# Fitting a Minibinder to Ribosomal Protein uS8

One arginine in a loop of the target meets four charged side chains of the starting binder: an aspartate, a glutamate and, with a lysine lying farther back along the same helix, another arginine. The target is uS8, a protein of the bacterial small ribosomal subunit, and the binder is a helical miniprotein of 94 residues. All structures and outcomes here come from computation, not measurement.

Target sequence: MMTDPISDMLARIRNAALARHDRAEMPHSHVKQHIAAVLKAEGFLDDVRVSEGEGRKTLTLVMRYGRDRASAIDGVRRISAPGRRVYVRFDRIPRVRSGMGISILSTSRGVMTDRQAREQRVGGELLCEVW

Starting binder: SEQEADDEEMLKKLKRMYKDVKQRTEELEEKSGGREALKGDVSELKKMVKVLEKLVKKAEKAPPSEKKAYLNKVQALIGKIQKKLDAAEERLAQ

Here is the predicted structure of the unmutated complex.
């Protein structure tokens, strides 16, 4: 049984970026798919794909690389985790790398970036940071 | 080329920072509630953000030979806006 699927997702992303792999694959879930969609929209991933085979869904992240094959993702950090959840009000959401990075929140209006949450004036669970 | 790839990644980062300082400026205006002590800061910051917006658009459209120069100007203006926002937000908290 996986204890923290989001931590697993972030570890797979980090490992793929370090190894310069074209893709990071993981078991699908709705929350992972929503996080991936945010990462794609913010320019950290080239594409996000969901496939199904043998009754199982796989989430595939197409990694983006820039100069000298360096990943578009410099780092990731899990914030809220099982056993120690972190919730923030919209006006207390910290900025990441002076605005160069993002944080991703789970809110009553969906999974979104820190900027989107502030704009919509919704707080939520601070899932992770990406830069 | 390698330089073009570097410039494109920098542009992406600077665009995120531009959106961030724009949002901070809007929040400062709202939270200030028209306080006389902050009216000048808010007005100047709004003007600077409009200039920044135009500069970011120029950087997006610039040919490769000019792109880095525009990116440097964008970065410098963002830094100035961030410093002014830091000071104004500190006064708001008093």
């Amino acid at each position: 049984m996986m204890t923290d699927p989001i931590s697993d997702m972030l570890a797979r992303i980090r490992n793929a970026a370090l190894a310069r792999h074209d893709r990071a694959e993981m078991p699908h879930s709705h929350v992972k798919q929503h996080i991936a969609a945010v990462l794609k929209a913010e320019g950290f991933l080239d594409d996000v794909r969901v496939s199904e085979g043998e009754g199982r869904k796989t989430l595939t992240l197409v990694m983006r690389y820039g100069r000298d094959r360096a990943s578009a993702i410099d780092g990731v950090r899990r914030i809220s985790a099982p056993g120690r959840r972190v919730y923030v009000r919209f006006d207390r959401i910290p900025r990441v790398r002076s605005g160069m990075g993002i944080s991703i929140l789970s809110t009553s209006r969906g999974v979104m970036t820190d900027r989107q949450a502030r704009e919509q004036r919704v707080g939520g669970e601070l899932l992770c940071e990406v830069w | 080329s390698e330089q073009e790839a570097d410039d494109e990644e920098m542009l992406k980062k600077l665009k995120r920072m531009y959106k961030d300082v724009k949002q901070r400026t809007e929040e400062l205006e709202e939270k200030s509630g028209g306080r006389e002590a902050l009216k000048g800061d808010v007005s100047e910051l709004k003007k600077m953000v409009k200039v920044l917006e135009k500069l970011v658009k120029k950087a997006e459209k610039a040919p490769p030979s000019e792109k880095k120069a525009y990116l440097n100007k964008v970065q410098a203006l963002i830094g100035k806006i961030q410093k002014k926002l830091d000071a104004a937000e500190e006064r708001l908290a008093q």

That loop arginine is target Arg95, and the binder faces it with helix 1, which holds every binder residue discussed unless noted. Each variant is made from, and compared with, the template, meaning the best design so far.

## 1. K19T

Problem: Binder Lys19 rests against target Arg115, although both are positive. What happens when K19T removes the charge?

Solution: The variant is a far poorer predicted binder, with no reliable bound arrangement. Packing by the long lysine chain may matter more than the repulsion.

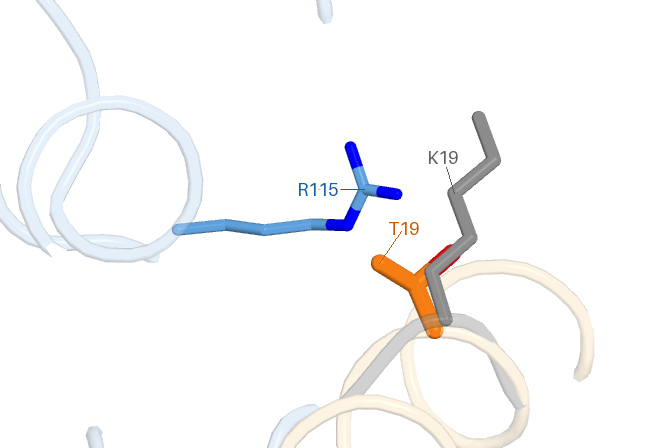
K19T beside target Arg115, with the old side chain gray, the new one orange and target residues blue. These views use one predicted model apiece and draw its polar contacts as dashes; some don't hold up in repeat predictions, and the text doesn't count them.

## 2. E30Y

Problem: Binder Glu30 forms a salt bridge with target Arg121. How does the aromatic ring of E30Y compare?

Solution: This substitution is predicted to be very harmful, and the binder's placement becomes uncertain. Neutral tyrosine probably cannot replace the charge pairing.

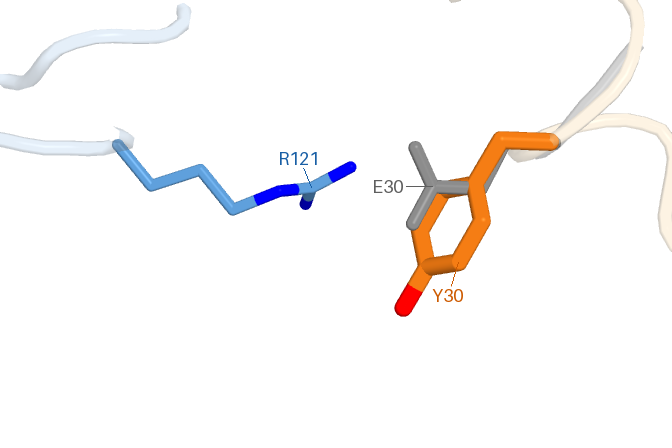
E30Y near target Arg121, overlaid on the template's pose.

## 3. E8R/K12A

Problem: Binder Glu8 has no lasting target contact, while Lys12 sits near the similarly charged target Arg64. What does E8R/K12A do?

Solution: It gives a far better predicted binder and becomes the template. Arg8 forms a salt bridge with target Asp46 and lies against Arg64 despite their like charges. Ala12 just grazes target Gly43 and Arg64, and binder Glu9 now contacts target Arg64 and Ala72. The new contacts, the removal of the lysine or both could be responsible.

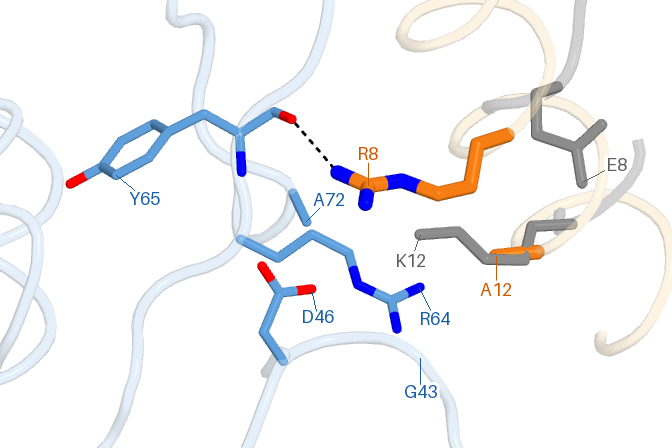
E8R/K12A among target Gly43, Asp46, Arg64, Tyr65 and Ala72.

## 4. R8K

Problem: Binder Arg8 pairs with target Asp46 and leans on Arg64. Does it matter if R8K supplies the positive charge through lysine?

Solution: The swap is predicted to be harmless, with about the same result, and the template keeps Arg8. Lys8 still touches target Arg64 but loses the Asp46 bridge. Binder Glu9 loses its Arg64 contacts, while binder Lys13 gains one with target Met100. The Asp46 bridge therefore seems dispensable.

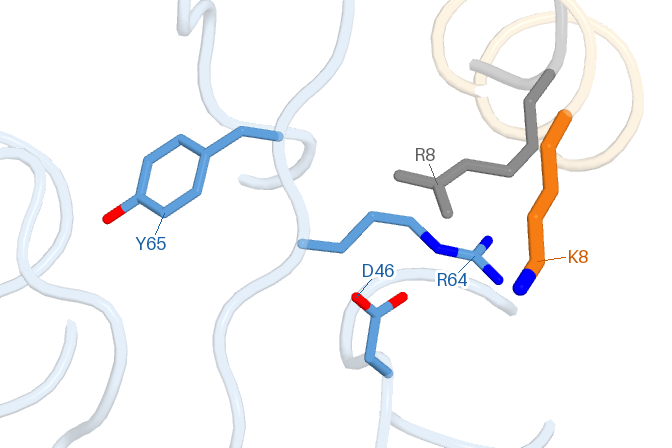
R8K beside target Asp46, Arg64 and Tyr65.

## 5. D20Q

Problem: Binder Asp20 makes a salt bridge with target Arg95 and sits against Gly99. What follows from the longer, neutral amide of D20Q?

Solution: A much poorer predicted binder results, with no dependable placement. This loop probably favors a short, negative side chain.

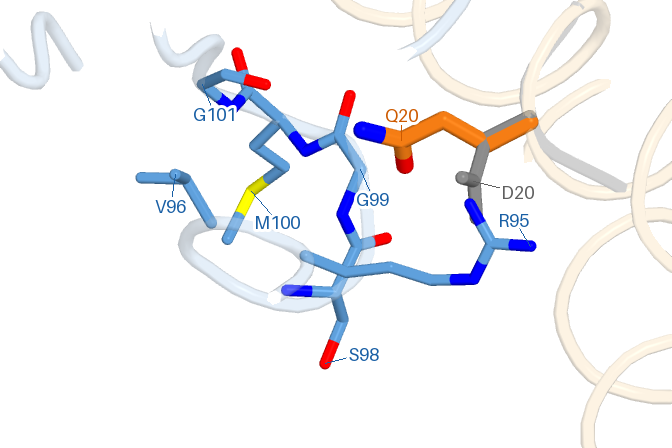
D20Q near target Arg95, Gly99 and Met100, overlaid on the template's pose.

## 6. Q23I

Problem: Binder Gln23 packs against target Arg115 and Arg118, hydrogen bonding to Arg118 and to the backbone of Arg115. How does the hydrophobic Q23I fare?

Solution: Isoleucine is predicted to be very harmful, and no convincing complex emerges. A likely reason is that its side chain can make neither hydrogen bond.

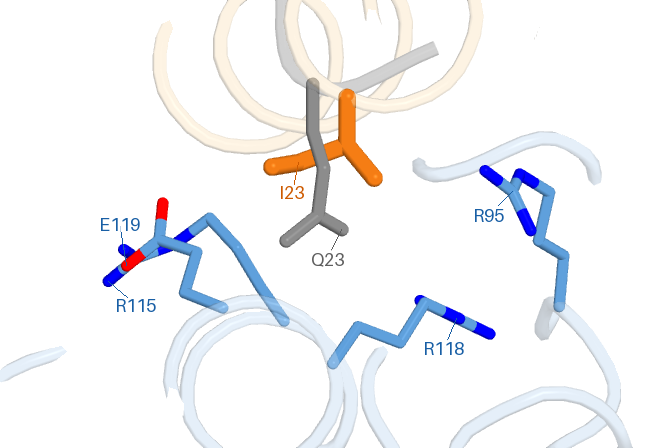
Q23I among target Arg95, Arg115, Arg118 and Glu119.

## 7. E27D/E30Y

Problem: Binder Glu27 and Glu30 form salt bridges with target Arg95 and Arg121, respectively. What if E27D/E30Y shortens one and makes the other aromatic?

Solution: The pair makes a far poorer predicted binder whose position is unresolved. E30Y was already very harmful alone in the starting design, so this says little about Asp27.

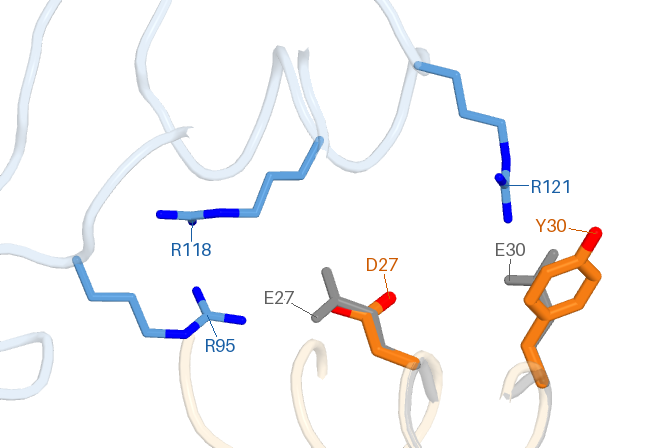
E27D/E30Y near target Arg95, Arg118 and Arg121, overlaid on the template's pose.

## 8. Q23D

Problem: Binder Gln23 hydrogen bonds with two positive target residues, Arg115 and Arg118. What happens when Q23D offers them a negative charge?

Solution: The change is predicted to be strongly harmful, leaving no trustworthy docking. Aspartate is shorter and lacks the amide's hydrogen bond donor. Taken with Q23I, this suggests that reach and bonding geometry outweigh simple charge attraction.

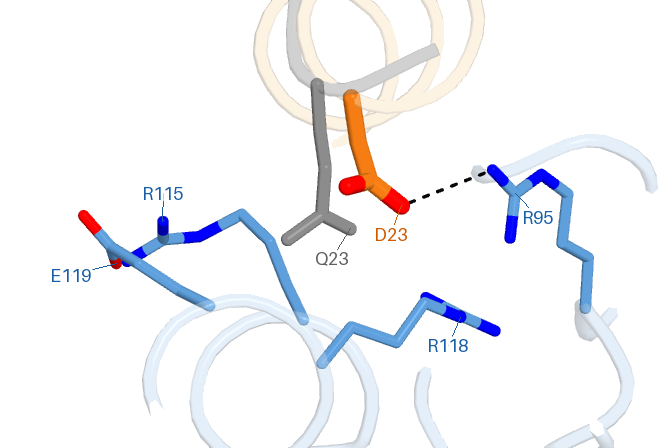
Q23D among target Arg95, Arg115, Arg118 and Glu119.

## 9. A12W/K19D

Problem: Binder Ala12 lightly brushes target Gly43 and Arg64, and binder Lys19 rests on target Arg115. How do the added bulk and reversed charge of A12W/K19D play out?

Solution: This variant is a much poorer predicted binder. Trp12 hydrogen bonds to the backbone of target Glu42 and contacts Gly43, Phe44, Arg64 and Ala72, while Asp19 still touches target Arg115. Binder Arg16 gains bonds to target Glu42 and Gly99. However, binder Arg8 and Glu9 stop packing against target Arg64, and the Asp46 bridge disappears. These contacts do not clearly explain the drop, and neither substitution is isolated.

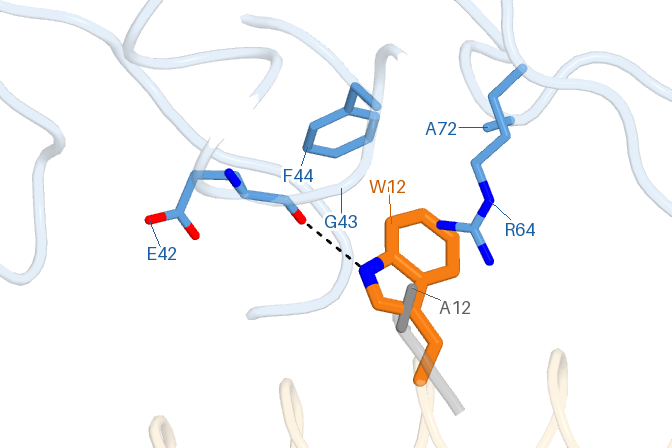
A12W among target Glu42, Gly43, Phe44, Arg64 and Ala72.

## 10. Q82L

Problem: From helix 3, binder Gln82 hydrogen bonds to the backbone of target Ser98. What is the effect of the nonpolar Q82L?

Solution: Leucine is predicted to be very harmful, and the binder has no well-defined seat. The lost hydrogen bond may provide a second anchor outside helix 1.

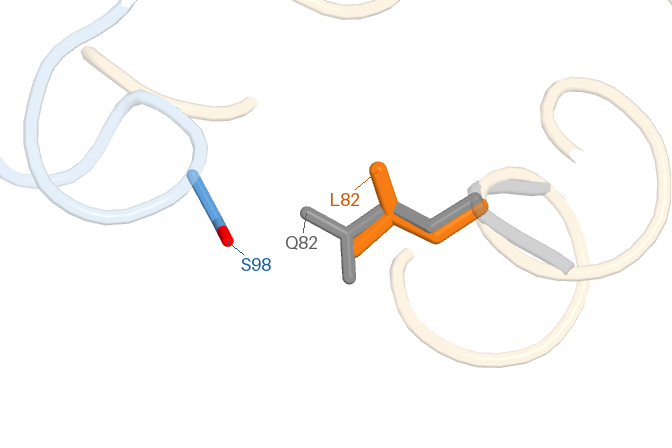
Q82L near target Ser98, overlaid on the template's pose.

## 11. E27K

Problem: Binder Glu27 pairs with target Arg95, as does binder Asp20. How does the design respond when E27K reverses one of these charges?

Solution: The reversal yields a far poorer predicted binder that cannot be placed reliably. Lysine presumably turns attraction to Arg95 into repulsion.

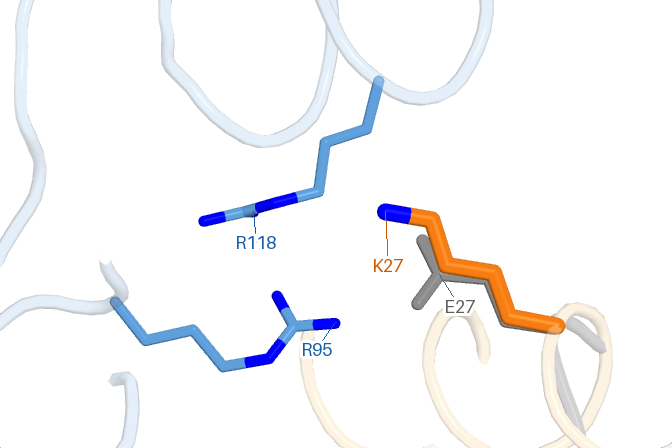
E27K near target Arg95 and Arg118, overlaid on the template's pose.

## 12. E2H/Q23W

Problem: Binder Glu2 hydrogen bonds to the backbone of target Asp68, close to its like charge. Binder Gln23 engages target Arg115 and Arg118. What comes of E2H/Q23W?

Solution: Together the substitutions are predicted to be very harmful, and the complex is uncertain. Losing the glutamine amide would fit the earlier results at position 23, though His2 may contribute.

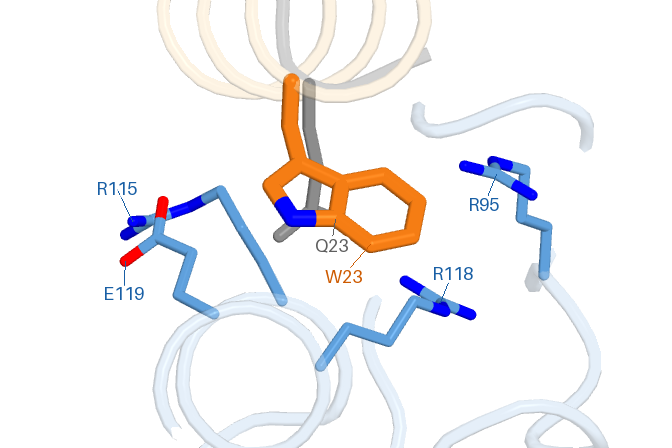
Q23W among target Arg95, Arg115, Arg118 and Glu119.

## 13. E2K/D20Y

Problem: Binder Glu2 lies by target Asp68, and binder Asp20 meets target Arg95 and Gly99. What if E2K/D20Y replaces both acids?

Solution: The result is a much poorer predicted binder without a settled orientation. Lys2 could in principle suit Asp68, so the lost Asp20 bridge is the likelier cause, as with D20Q, but the effects are not separated.

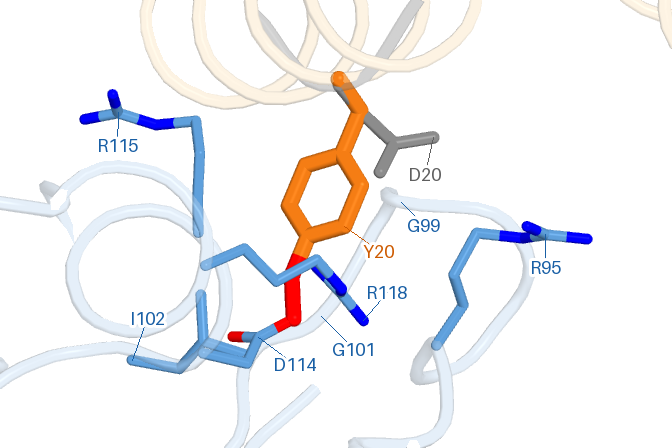
D20Y among target Arg95, Gly99, Ile102, Arg115 and Arg118.

## 14. D6L/R16Q

Problem: Binder Asp6 touches target Arg67. Binder Arg16 lies against target Phe44 and hydrogen bonds to the backbones of Glu42 and Met100. How does D6L/R16Q compare?

Solution: This combination is predicted to be strongly harmful, with no clear binding mode. Glutamine probably cannot span both backbone sites as arginine does, although Leu6 may share the blame.

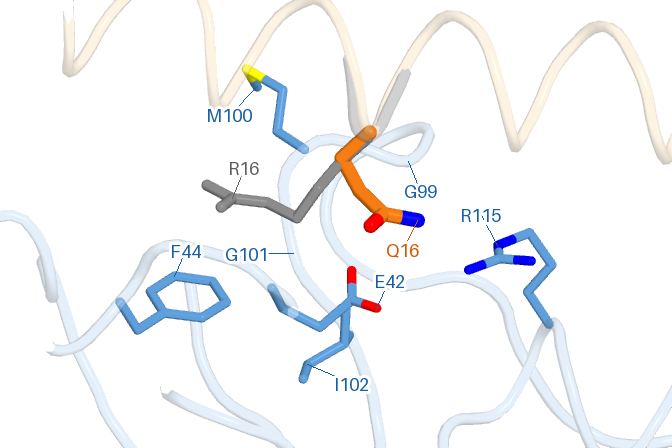
R16Q near target Glu42, Phe44 and Met100, overlaid on the template's pose.

## 15. R8D/R24S

Problem: Binder Arg8 and Arg24 each touch a target arginine, Arg64 and Arg95 respectively, and Arg8 also bridges to target Asp46. What happens when R8D/R24S removes both positive charges?

Solution: A far poorer predicted binder emerges, its docking in doubt. Asp8 may repel target Asp46, and both shorter side chains probably give up packing. Either substitution could be responsible.

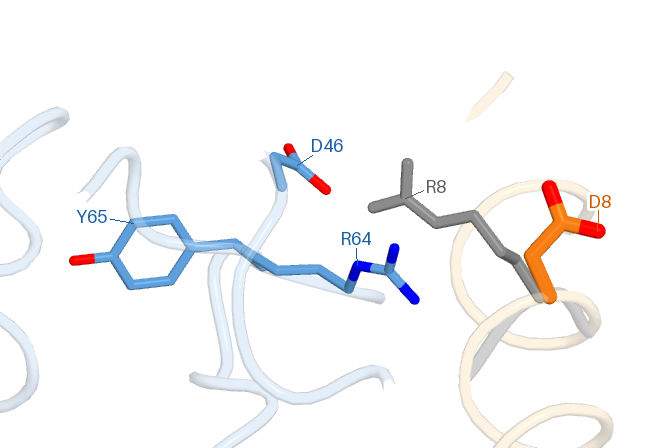
R8D near target Asp46, Arg64 and Tyr65, overlaid on the template's pose.

## 16. E9Q/R16L

Problem: Binder Glu9 bridges to target Arg64 and packs against it and Ala72. Binder Arg16 links target Glu42, Phe44 and Met100. What does neutralizing both with E9Q/R16L do?

Solution: It is predicted to be very harmful, and no reliable complex is found. Leucine cannot make arginine's hydrogen bonds, a plausible cause, though neither variant at position 16 changes it alone.

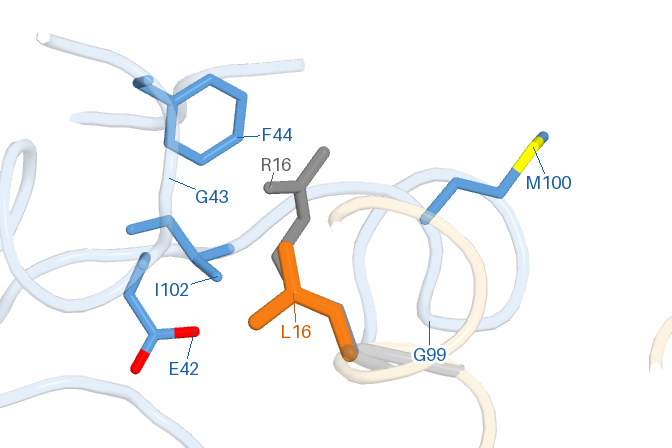
R16L near target Glu42, Phe44 and Met100, overlaid on the template's pose.

## 17. M17Y/E27D

Problem: Binder Met17 nestles against target Met100, and binder Glu27 pairs with target Arg95. How do the larger ring and shorter acid of M17Y/E27D fare?

Solution: They make a much poorer predicted binder with an uncertain position. Tyrosine may crowd the Met100 loop, or aspartate may fall short of Arg95. This variant cannot distinguish the two.

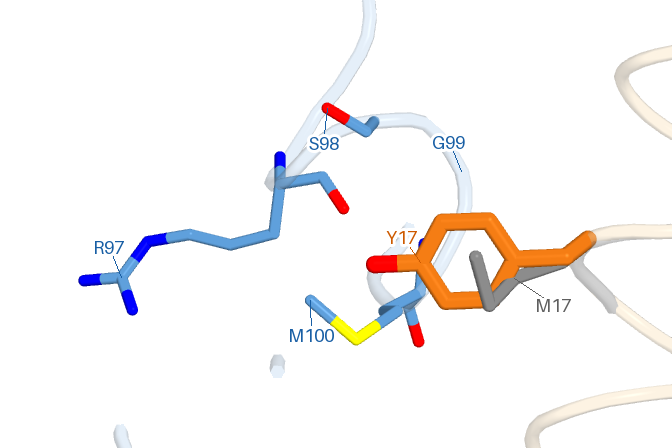
M17Y near target Arg97, Ser98, Gly99 and Met100, overlaid on the template's pose.

## 18. E9I

Problem: Binder Glu9 contacts target Ala72 and holds a salt bridge with Arg64. What follows when E9I trades its charge for a branched hydrocarbon?

Solution: The substitution is predicted to be very helpful, and the variant becomes the template. Ile9 packs against target Arg64, Tyr65 and Ala72. Binder Asp6 gains a hydrogen bond to the backbone of target Arg67, and binder Lys13 touches target Met100. This patch apparently rewards nonpolar packing more than charge pairing.

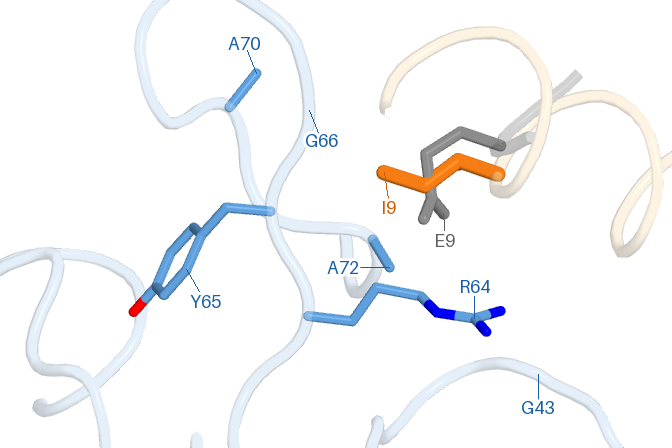
E9I among target Gly43, Arg64, Tyr65, Gly66, Ala70 and Ala72.

## What the target wants

The best design carries E8R/E9I/K12A and is a far better predicted binder than the start, with a confidently modelled interface.

Final binder: SEQEADDRIMLAKLKRMYKDVKQRTEELEEKSGGREALKGDVSELKKMVKVLEKLVKKAEKAPPSEKKAYLNKVQALIGKIQKKLDAAEERLAQ

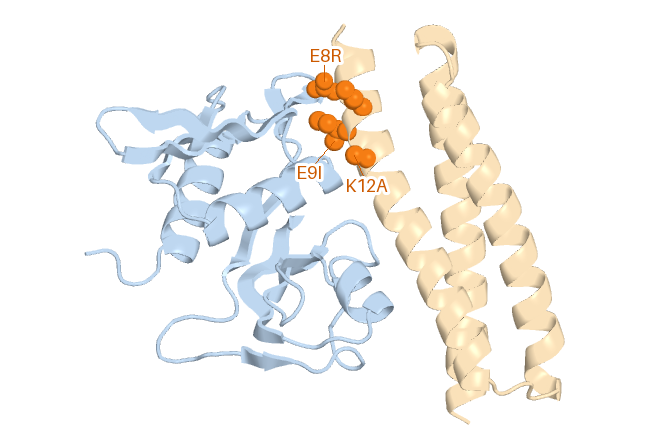
The final complex, with the target pale blue, the binder pale orange and the E8R/E9I/K12A side chains as orange spheres.

The predictions favor acidic binder residues facing the target's loop arginines: Asp20 and Glu27 for Arg95, and Glu30 for Arg121. They also favor side chains that hydrogen bond to the target's backbone, namely glutamine at binder positions 23 and 82 and probably arginine at 16, which is only changed alongside other residues.

Around target Arg64, the preferred binder combines a hydrophobic isoleucine at 9, a small alanine at 12 and a long positive side chain at 8, where arginine and lysine perform similarly. Binder Lys19 is worth keeping against target Arg115, as are, less certainly, binder Met17 and Arg24.

The predictions argue against neutralizing or reversing the acids facing target Arg95 and Arg121, and against replacing the hydrogen bonding glutamines. They also caution against judging by charge alone, since a long side chain beside a like charge may supply useful packing, and a salt bridge may occupy a spot better suited to a hydrophobic residue.